The target is RNA 2',3'-cyclic phosphodiesterase from Rhodobacterales: MRSFVAIPLTDDAARALAAVQRRLDVGRRVPRDNLHLTLAFLGDQPEETLGTLHEELLRIHCEPFAISLSGLGQHGRAVHLAVPETPPLTDLHDRINRAVNRAGISLPRRRFRPHVTIIRLKSGTRLRRLRGEVAGFRYENMPVDHFALFASTLHPEGARYECLMDYPLTASRDFAGS

The starting design is a 74-residue minibinder: RAEELRRRIEALRQQIREVARQIIQVRRAIRASEGSSGEVRRALEERLAALQEENQRLWIEAMRAVRELKRVLQ

Backbone model:
Amino acid sequence: MRSFVAIPLTDDAARALAAVQRRLDVGRRVPRDNLHLTLAFLGDQPEETLGTLHEELLRIHCEPFAISLSGLGQHGRAVHLAVPETPPLTDLHDRINRAVNRAGISLPRRRFRPHVTIIRLKSGTRLRRLRGEVAGFRYENMPVDHFALFASTLHPEGARYECLMDYPLTASRDFAGS
Amino acid sequence: RAEELRRRIEALRQQIREVARQIIQVRRAIRASEGSSGEVRRALEERLAALQEENQRLWIEAMRAVRELKRVLQ
Repeated sequence: MRSFVAIPLTDDAARALAAVQRRLDVGRRVPRDNLHLTLAFLGDQPEETLGTLHEELLRIHCEPFAISLSGLGQHGRAVHLAVPETPPLTDLHDRINRAVNRAGISLPRRRFRPHVTIIRLKSGTRLRRLRGEVAGFRYENMPVDHFALFASTLHPEGARYECLMDYPLTASRDFAGS
Repeated sequence: RAEELRRRIEALRQQIREVARQIIQVRRAIRASEGSSGEVRRALEERLAALQEENQRLWIEAMRAVRELKRVLQ
């Protein structure tokens, strides 16, 4: 099953990005329900391996935090917003990658470059208009209170995602004070 | 048929979420029992093992439902 671990966007952030997509009016827009920050791309994995990963992800205990979206850019065919690295985000990413390794999934080593893809372009397209109209777009302090494991299916009209499980982030006070 | 499967998947996710909540609570209790009698700790560890078995059963069932939904939507 083709799968990935990600932070889905809040409804409010997704609405803000939908406005950016409309102003750009290019390529294939990522649907609001599909907007996310990928933490680990797993590729095609056996369902039993994903079950083991699920058990490892349940062990992750991180406090809720916030992320910001800024810096419109392009990487290949993907138009994206950057997400500044912060210690909480990097810690969650590292914990998820360790859980992935403990589940027996070997991923290529890659530098973590957190971002949210908003548009997919046809090959060879370069986006001069991005600078003029939306260059200063920022969305500050999107709350992150969970992450999720998704299955993906490729369709001619775009990828479809199915949430396999959500994993809440909980304040340390709940564990220390209980 | 697809709507029925989506409802089933959501119900299974809710059950898995509840079992996960109980696992977290039992793990907290095990940590809190580090000075306690061995009987209390063993009972908590047995409950944890039972919850982990239930979690695994629900996961397999959820994965079957997701696979069937993908088949129906093709």

The site combines a target helix, running through Glu47, His54 and Arg59, with strands carrying Met1 and residues between Leu149 and Tyr167. Two binder helices lie against it. All structures and binding changes described here come from computation, not from experiment. Each candidate alters the binder, starting from the current lead.

Is changing asparagine 55 to aspartate expected to increase affinity for the target?

Yes, an increase is expected, and this candidate becomes the current lead. Both side chains hydrogen-bond from the second helix to the target's His54. Aspartate may be the better partner for histidine, but it also brings negative charge near the target's Glu55, so the contacts leave the cause uncertain.

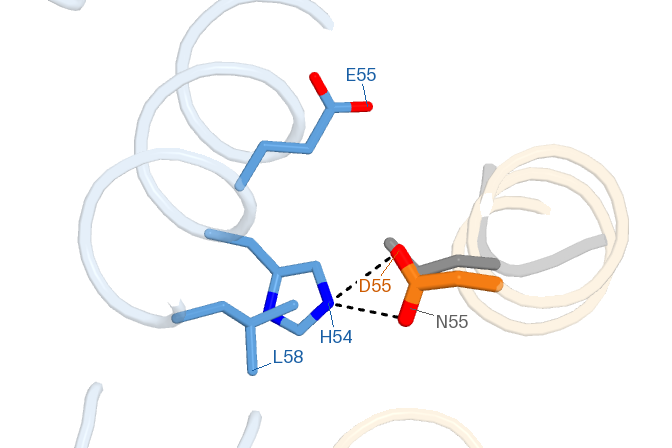
Asparagine 55 (gray) to aspartate (orange), with the target's His54, Glu55 and Leu58 in blue. Each close-up shows one of several predicted models, with close polar atoms joined by dashes; the text follows the consensus of the predictions, so the two can differ.

Does arginine 17 to leucine improve binding?

No, it makes predicted binding worse and is dropped. On the first helix, Arg17 rests against the target's Met165 and forms a salt bridge with Asp166. Leucine keeps Met165 and reaches the target's Pro168, but that nonpolar contact apparently cannot replace the charge pair.

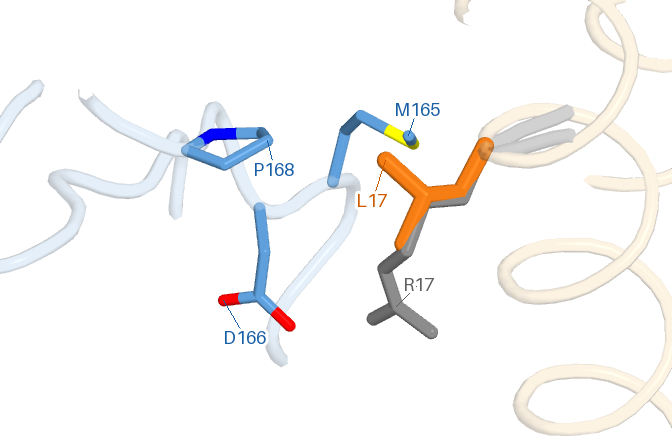
Arginine 17 to leucine, beside the target's Met165, Asp166 and Pro168.

Do alanine 20 to arginine, arginine 27 to tryptophan and valine 66 to lysine make a better binder?

No, a far worse one is predicted, and it cannot be placed reliably on the target. In the current lead, Ala20 grazes the target's Leu58, Arg27 lies against its Arg59, and Val66 meets its Met1 and Leu164. Long, charged side chains may suit the nonpolar spots poorly, but no single change can be blamed.

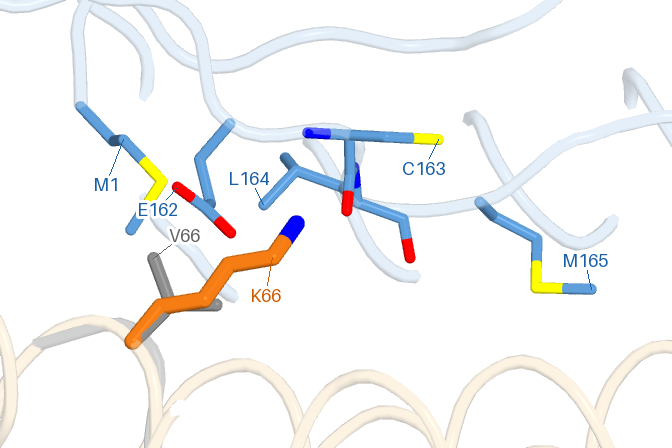
Valine 66 to lysine, overlaid on the earlier design's pose near the target's Met1, Glu162 and Leu164.

Does the binder bind better with arginine 27 to valine?

No, far worse in the model, with no dependable binding position. Arg27, on the first helix, sits against the target's Arg59 despite their shared positive charge. Removing that repulsion looks helpful, yet the long side chain may provide packing that a short, branched valine cannot.

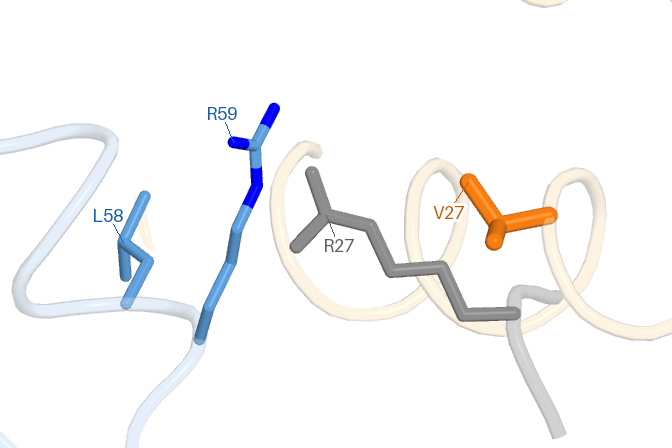
Arginine 27 to valine, near the target's Leu58 and Arg59.

What is the verdict on tryptophan 59 to leucine?

Neutral; predicted binding is about flat, so tryptophan stays. From the second helix, Trp59 covers the target's Leu50, Gly51, His54 and Leu149, of which leucine retains only His54. New contacts may compensate: the binder's Gln52, Gln56 and Ile60 now meet the target's Glu55, Gly51 and Glu47, respectively.

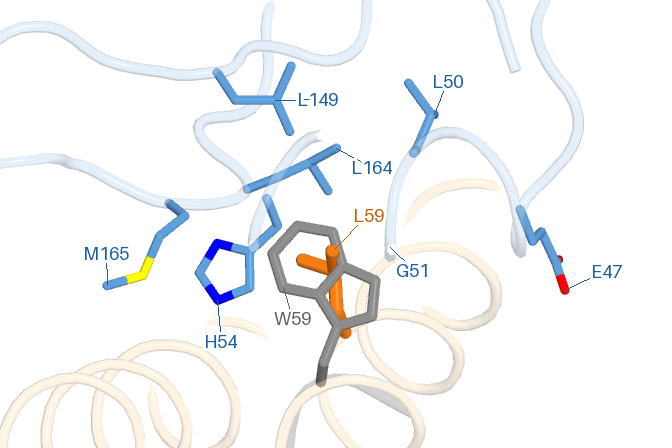
Tryptophan 59 to leucine, with the target's Leu50, Gly51, His54 and Leu149.

What do arginine 13 to glutamate, arginine 28 to glutamine and leucine 73 to isoleucine do to affinity?

They sharply reduce predicted affinity and leave the binder's placement uncertain. In the current lead, Arg13 hydrogen-bonds to the target's Cys163 backbone and lies along Cys163 to Met165. Arg28 skims the target's Phe175, and Leu73 makes a backbone hydrogen bond with its Arg160. Glutamate could be repelled by the target's nearby Glu162 and Asp166, though its effect is not isolated.

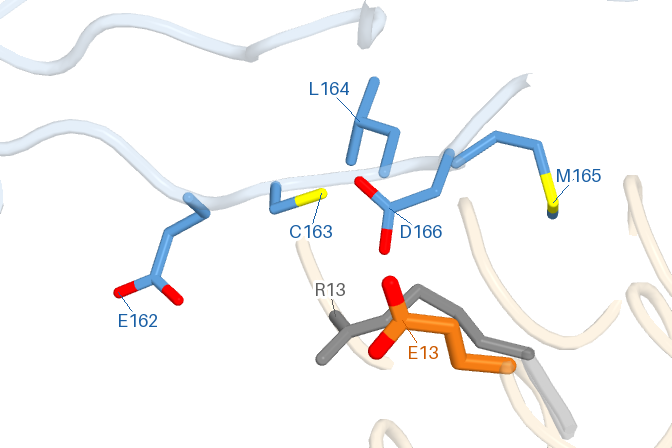
Arginine 13 to glutamate, alongside the target's Glu162 through Asp166.

Are arginine 27 to lysine, arginine 28 to glutamine and leucine 73 to methionine expected to increase affinity?

No; a decrease is expected, and none is kept. Gln28 settles against the target's Phe175, but Lys27 only brushes its Arg59. Met73 loses the backbone hydrogen bond and scarcely reaches the target's His155 and Arg160. Either weakened contact might outweigh the gain.

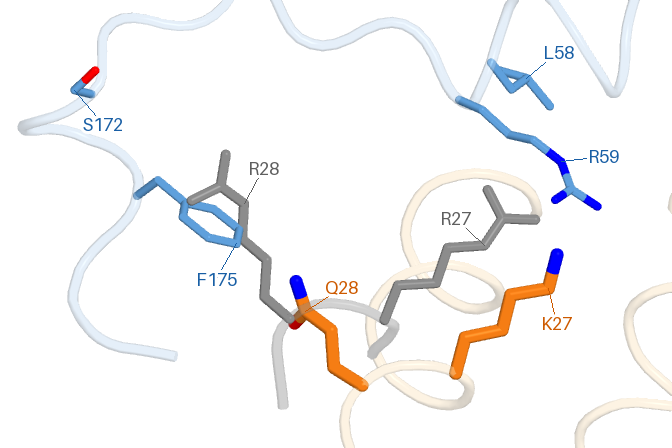
Arginine 27 to lysine and arginine 28 to glutamine, near the target's Arg59 and Phe175.

Does aspartate 55 to serine improve binding?

No, the prediction is roughly neutral, and aspartate stays. Serine gives up the hydrogen bond to the target's His54 but also removes the like charge beside its Glu55. Meanwhile, the binder's Trp59 gains a hydrogen bond to the target's Glu47 backbone and contact with its Met165. These effects may cancel.

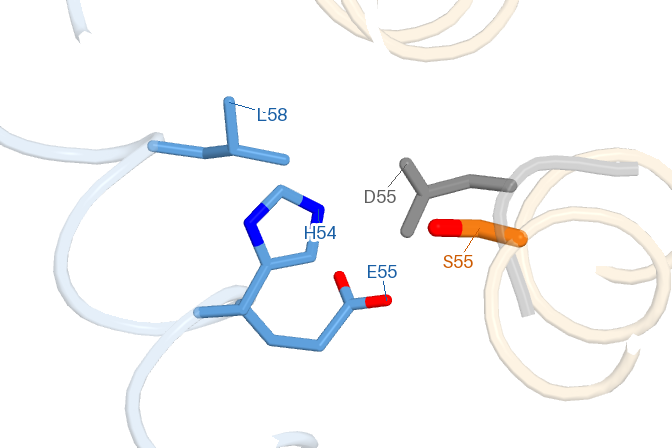
Aspartate 55 to serine, beside the target's His54, Glu55 and Leu58.

Do alanine 20 to glycine, isoleucine 24 to valine and leucine 73 to glutamine make a better binder?

No, it is predicted to be little different, and the current lead stands. Gly20, like alanine, hardly meets the target's Leu58. Val24 keeps the target's His61 and adds Phe175, while Gln73 loses the backbone hydrogen bond to its Arg160. Small gains and losses may balance.

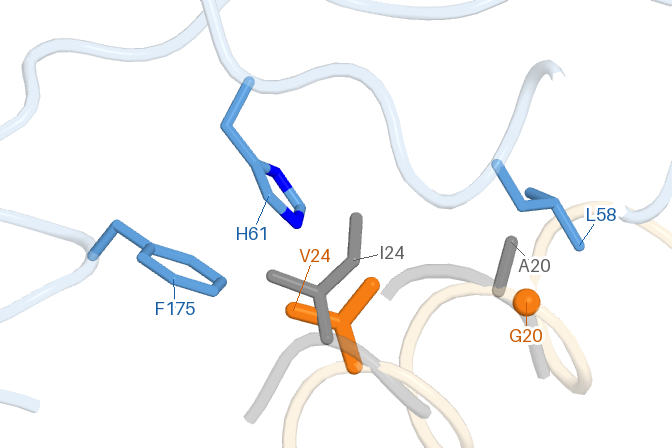
Alanine 20 to glycine and isoleucine 24 to valine, with the target's Leu58, His61 and Phe175.

Does the binder bind better with lysine 70 to tyrosine?

No, worse by prediction, so lysine stays. Late in the second helix, Lys70 hydrogen-bonds to the target's Ser152 backbone. Tyrosine trades this for packing against the target's Ala151 and Thr153, and the binder's Arg6 ends up near the similarly charged target Arg160. Either the lost bond or the repulsion could contribute.

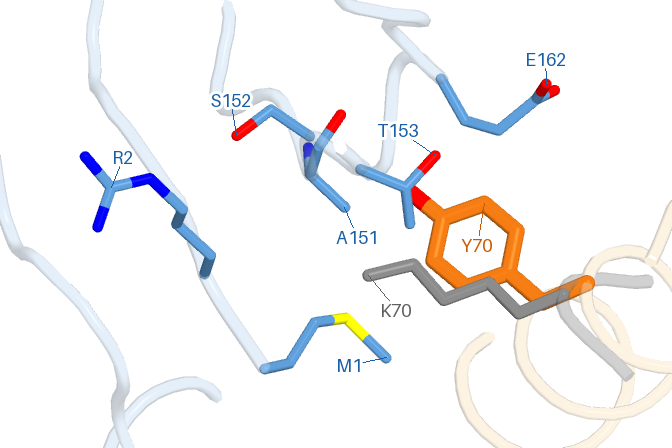
Lysine 70 to tyrosine, near the target's Ala151, Ser152 and Thr153.

What verdict would you give arginine 28 to leucine, arginine 67 to glutamate and lysine 70 to alanine?

Unfavourable; computed binding goes down, and the candidate is set aside. Leu28 meets the target's Phe175 and Ala176, while Ala70 touches its Thr153 but cannot bond to Ser152. Glu67, though touching the target's Met1, turns a salt bridge with its Glu47 into a meeting of negative charges. That reversal is a plausible cause, but is not tested alone.

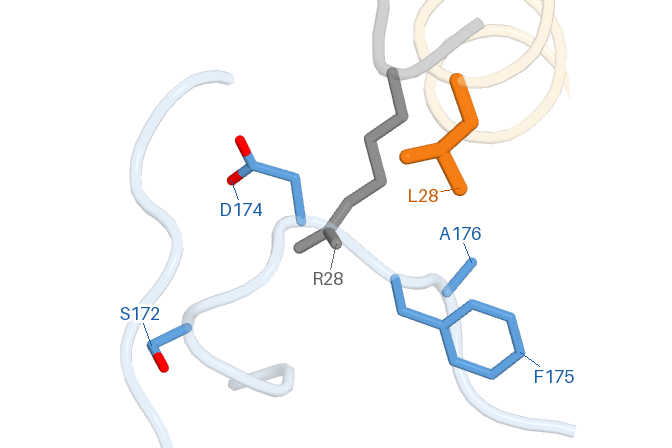
Arginine 28 to leucine, beside the target's Asp174, Phe175 and Ala176.

Please excuse the basic question, but what does tryptophan 59 to phenylalanine do to affinity?

It greatly raises predicted affinity, making this candidate the current lead. The smaller ring keeps the target's Leu50, Gly51, His54 and Leu149, and the binder's Gln56 gains hydrogen bonds to the target's Gly51 backbone and Glu55. Phenylalanine may fit this largely nonpolar patch more snugly than tryptophan while covering more of it than leucine.

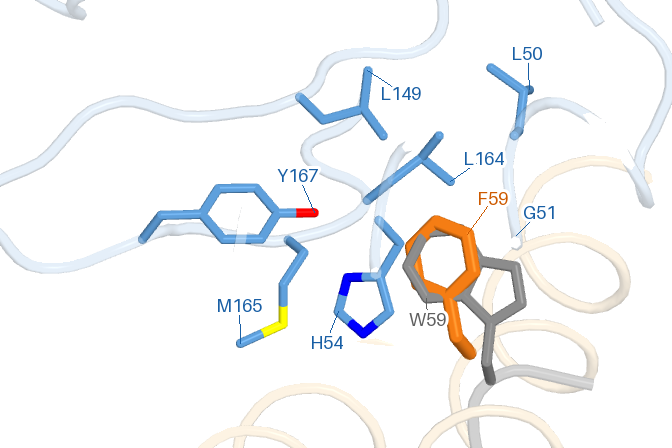
Tryptophan 59 to phenylalanine, among the target's Leu50, Gly51, His54 and Leu149.

Are isoleucine 23 to leucine, arginine 28 to tyrosine and lysine 70 to phenylalanine expected to increase affinity?

Yes, an increase is expected, and all three join the current lead. Leu23 just reaches the target's Leu58, and Tyr28 loses the hydrogen bond arginine now makes to its Asp174 backbone. Where Lys70 meets only the target's Thr153, Phe70 spreads across Ala151 to Thr153 and Arg160 to Glu162. This broader packing may help, although the changes cannot be credited separately.

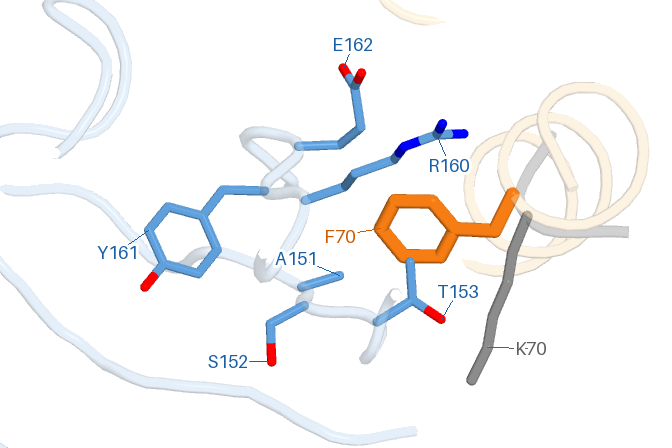
Lysine 70 to phenylalanine, against the target's Ala151 to Thr153 and Arg160 to Glu162.

Does glutamine 56 to glycine improve binding?

No, it is roughly neutral in the model, and glutamine stays. Glycine loses the packing and hydrogen bonds to the target's Gly51 and Glu55. The contacts do not explain this tolerance, which suggests that Phe59's advantage need not depend on those bonds.

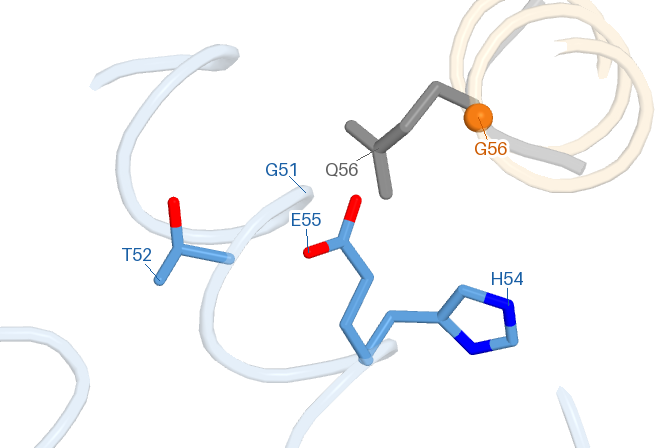
Glutamine 56 to glycine, beside the target's Gly51, Thr52, His54 and Glu55.

Does isoleucine 24 to aspartate make this a better binder?

No, it is modelled as much the same, and isoleucine remains. This first-helix position exchanges nonpolar contact with the target's Phe175 for a hydrogen bond to its His61, while the binder's Ala20 settles onto the target's Leu58. Either kind of chemistry seems acceptable here.

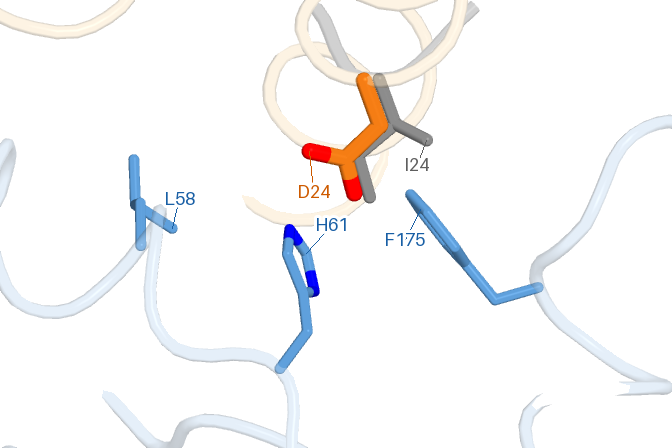
Isoleucine 24 to aspartate, with the target's Leu58, His61 and Phe175.

Does the binder bind better with glutamate 39 to alanine?

No, predicted binding is about the same, and the change is not kept. Neither side chain has lasting contact with the target from this part of the second helix. The binder's Arg67 loses its packing against the target's Glu47, apparently at little cost.

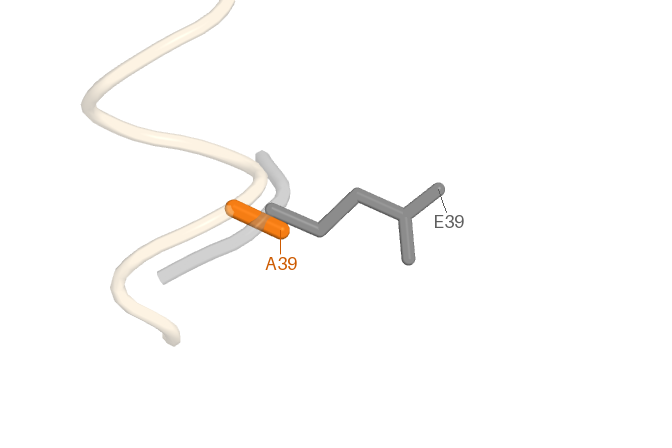
Glutamate 39 to alanine, with no target residue near enough to show.

What is the verdict on phenylalanine 59 to tyrosine?

Unfavourable; predicted binding falls steeply, so phenylalanine stays. Tyrosine retains the target's Leu50, Gly51, His54 and Leu164 but loses Leu149. Its hydroxyl is probably costly to bury in this nonpolar patch, and a new contact between the binder's Tyr28 and the target's Phe175 does not rescue it.

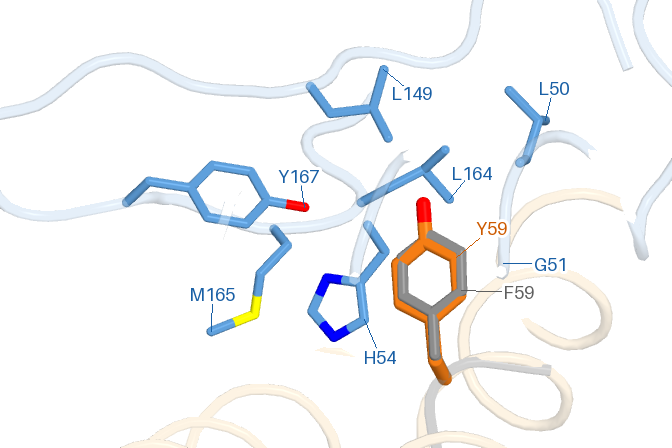
Phenylalanine 59 to tyrosine, among the target's Leu50, His54, Leu149 and Leu164.

What does arginine 13 to lysine do to affinity?

It leaves predicted affinity about where it is, and arginine is retained. Lysine reproduces the hydrogen bond to the target's Cys163 backbone and the packing along Cys163 to Met165, suggesting that either long, positive side chain serves. The binder's Arg6 loses its salt bridge with the target's Glu162 without evident penalty.

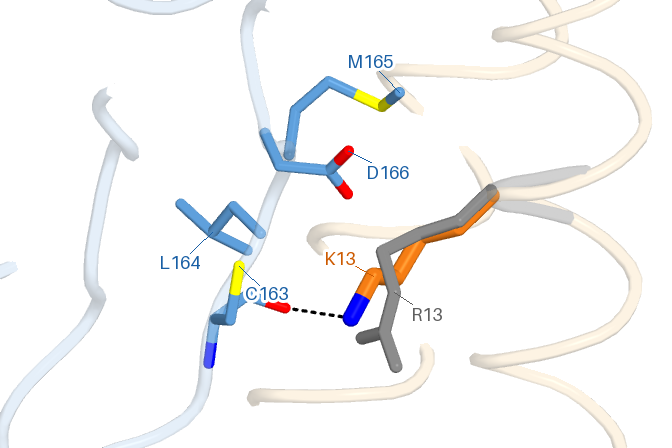
Arginine 13 to lysine, alongside the target's Cys163 through Asp166.

Which design comes out best overall?

It carries isoleucine 23 to leucine, arginine 28 to tyrosine, asparagine 55 to aspartate, tryptophan 59 to phenylalanine and lysine 70 to phenylalanine. It is predicted to bind far better than the start, with a confidently modelled interface.

Its sequence is: RAEELRRRIEALRQQIREVARQLIQVRYAIRASEGSSGEVRRALEERLAALQEEDQRLFIEAMRAVRELFRVLQ

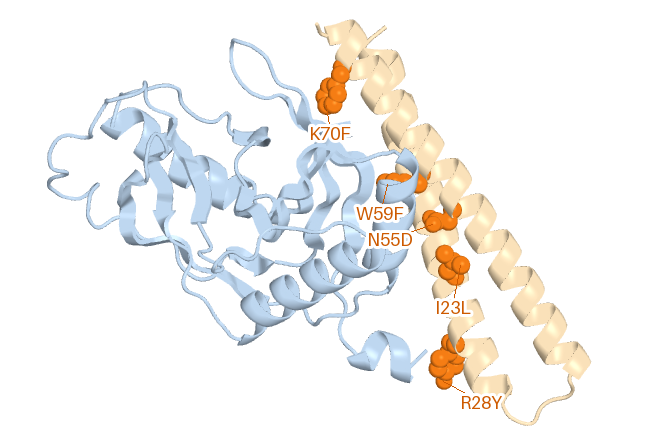
The final complex, with the target pale blue, the binder pale orange and the changed side chains as orange spheres.

What does this target want from a binder?

The predictions favour a nonpolar face on the second helix, most clearly phenylalanine at position 59 against the target's Leu50, Gly51, His54 and Leu149. The binder's Met63 and Val66 extend that face over the target's Met1 and Leu164. Phenylalanine at 70 covers the neighbouring strands, though its benefit appears only in combination. At 55, aspartate is preferred to asparagine, and serine does about as well as aspartate.

Around that face, the predictions favour long, positive side chains: arginine or lysine at 13 for the target's Cys163 backbone, Arg17 for its Asp166, Arg27 against its Arg59, and probably Arg67 for its Glu47. Binder positions 24, 39 and 56 tolerate the changes tried. The predictions argue against tyrosine at 59 or 70, valine at 27 and leucine at 17 and, less certainly, against negative charge at 13 or 67 and positive charge at 20 or 66.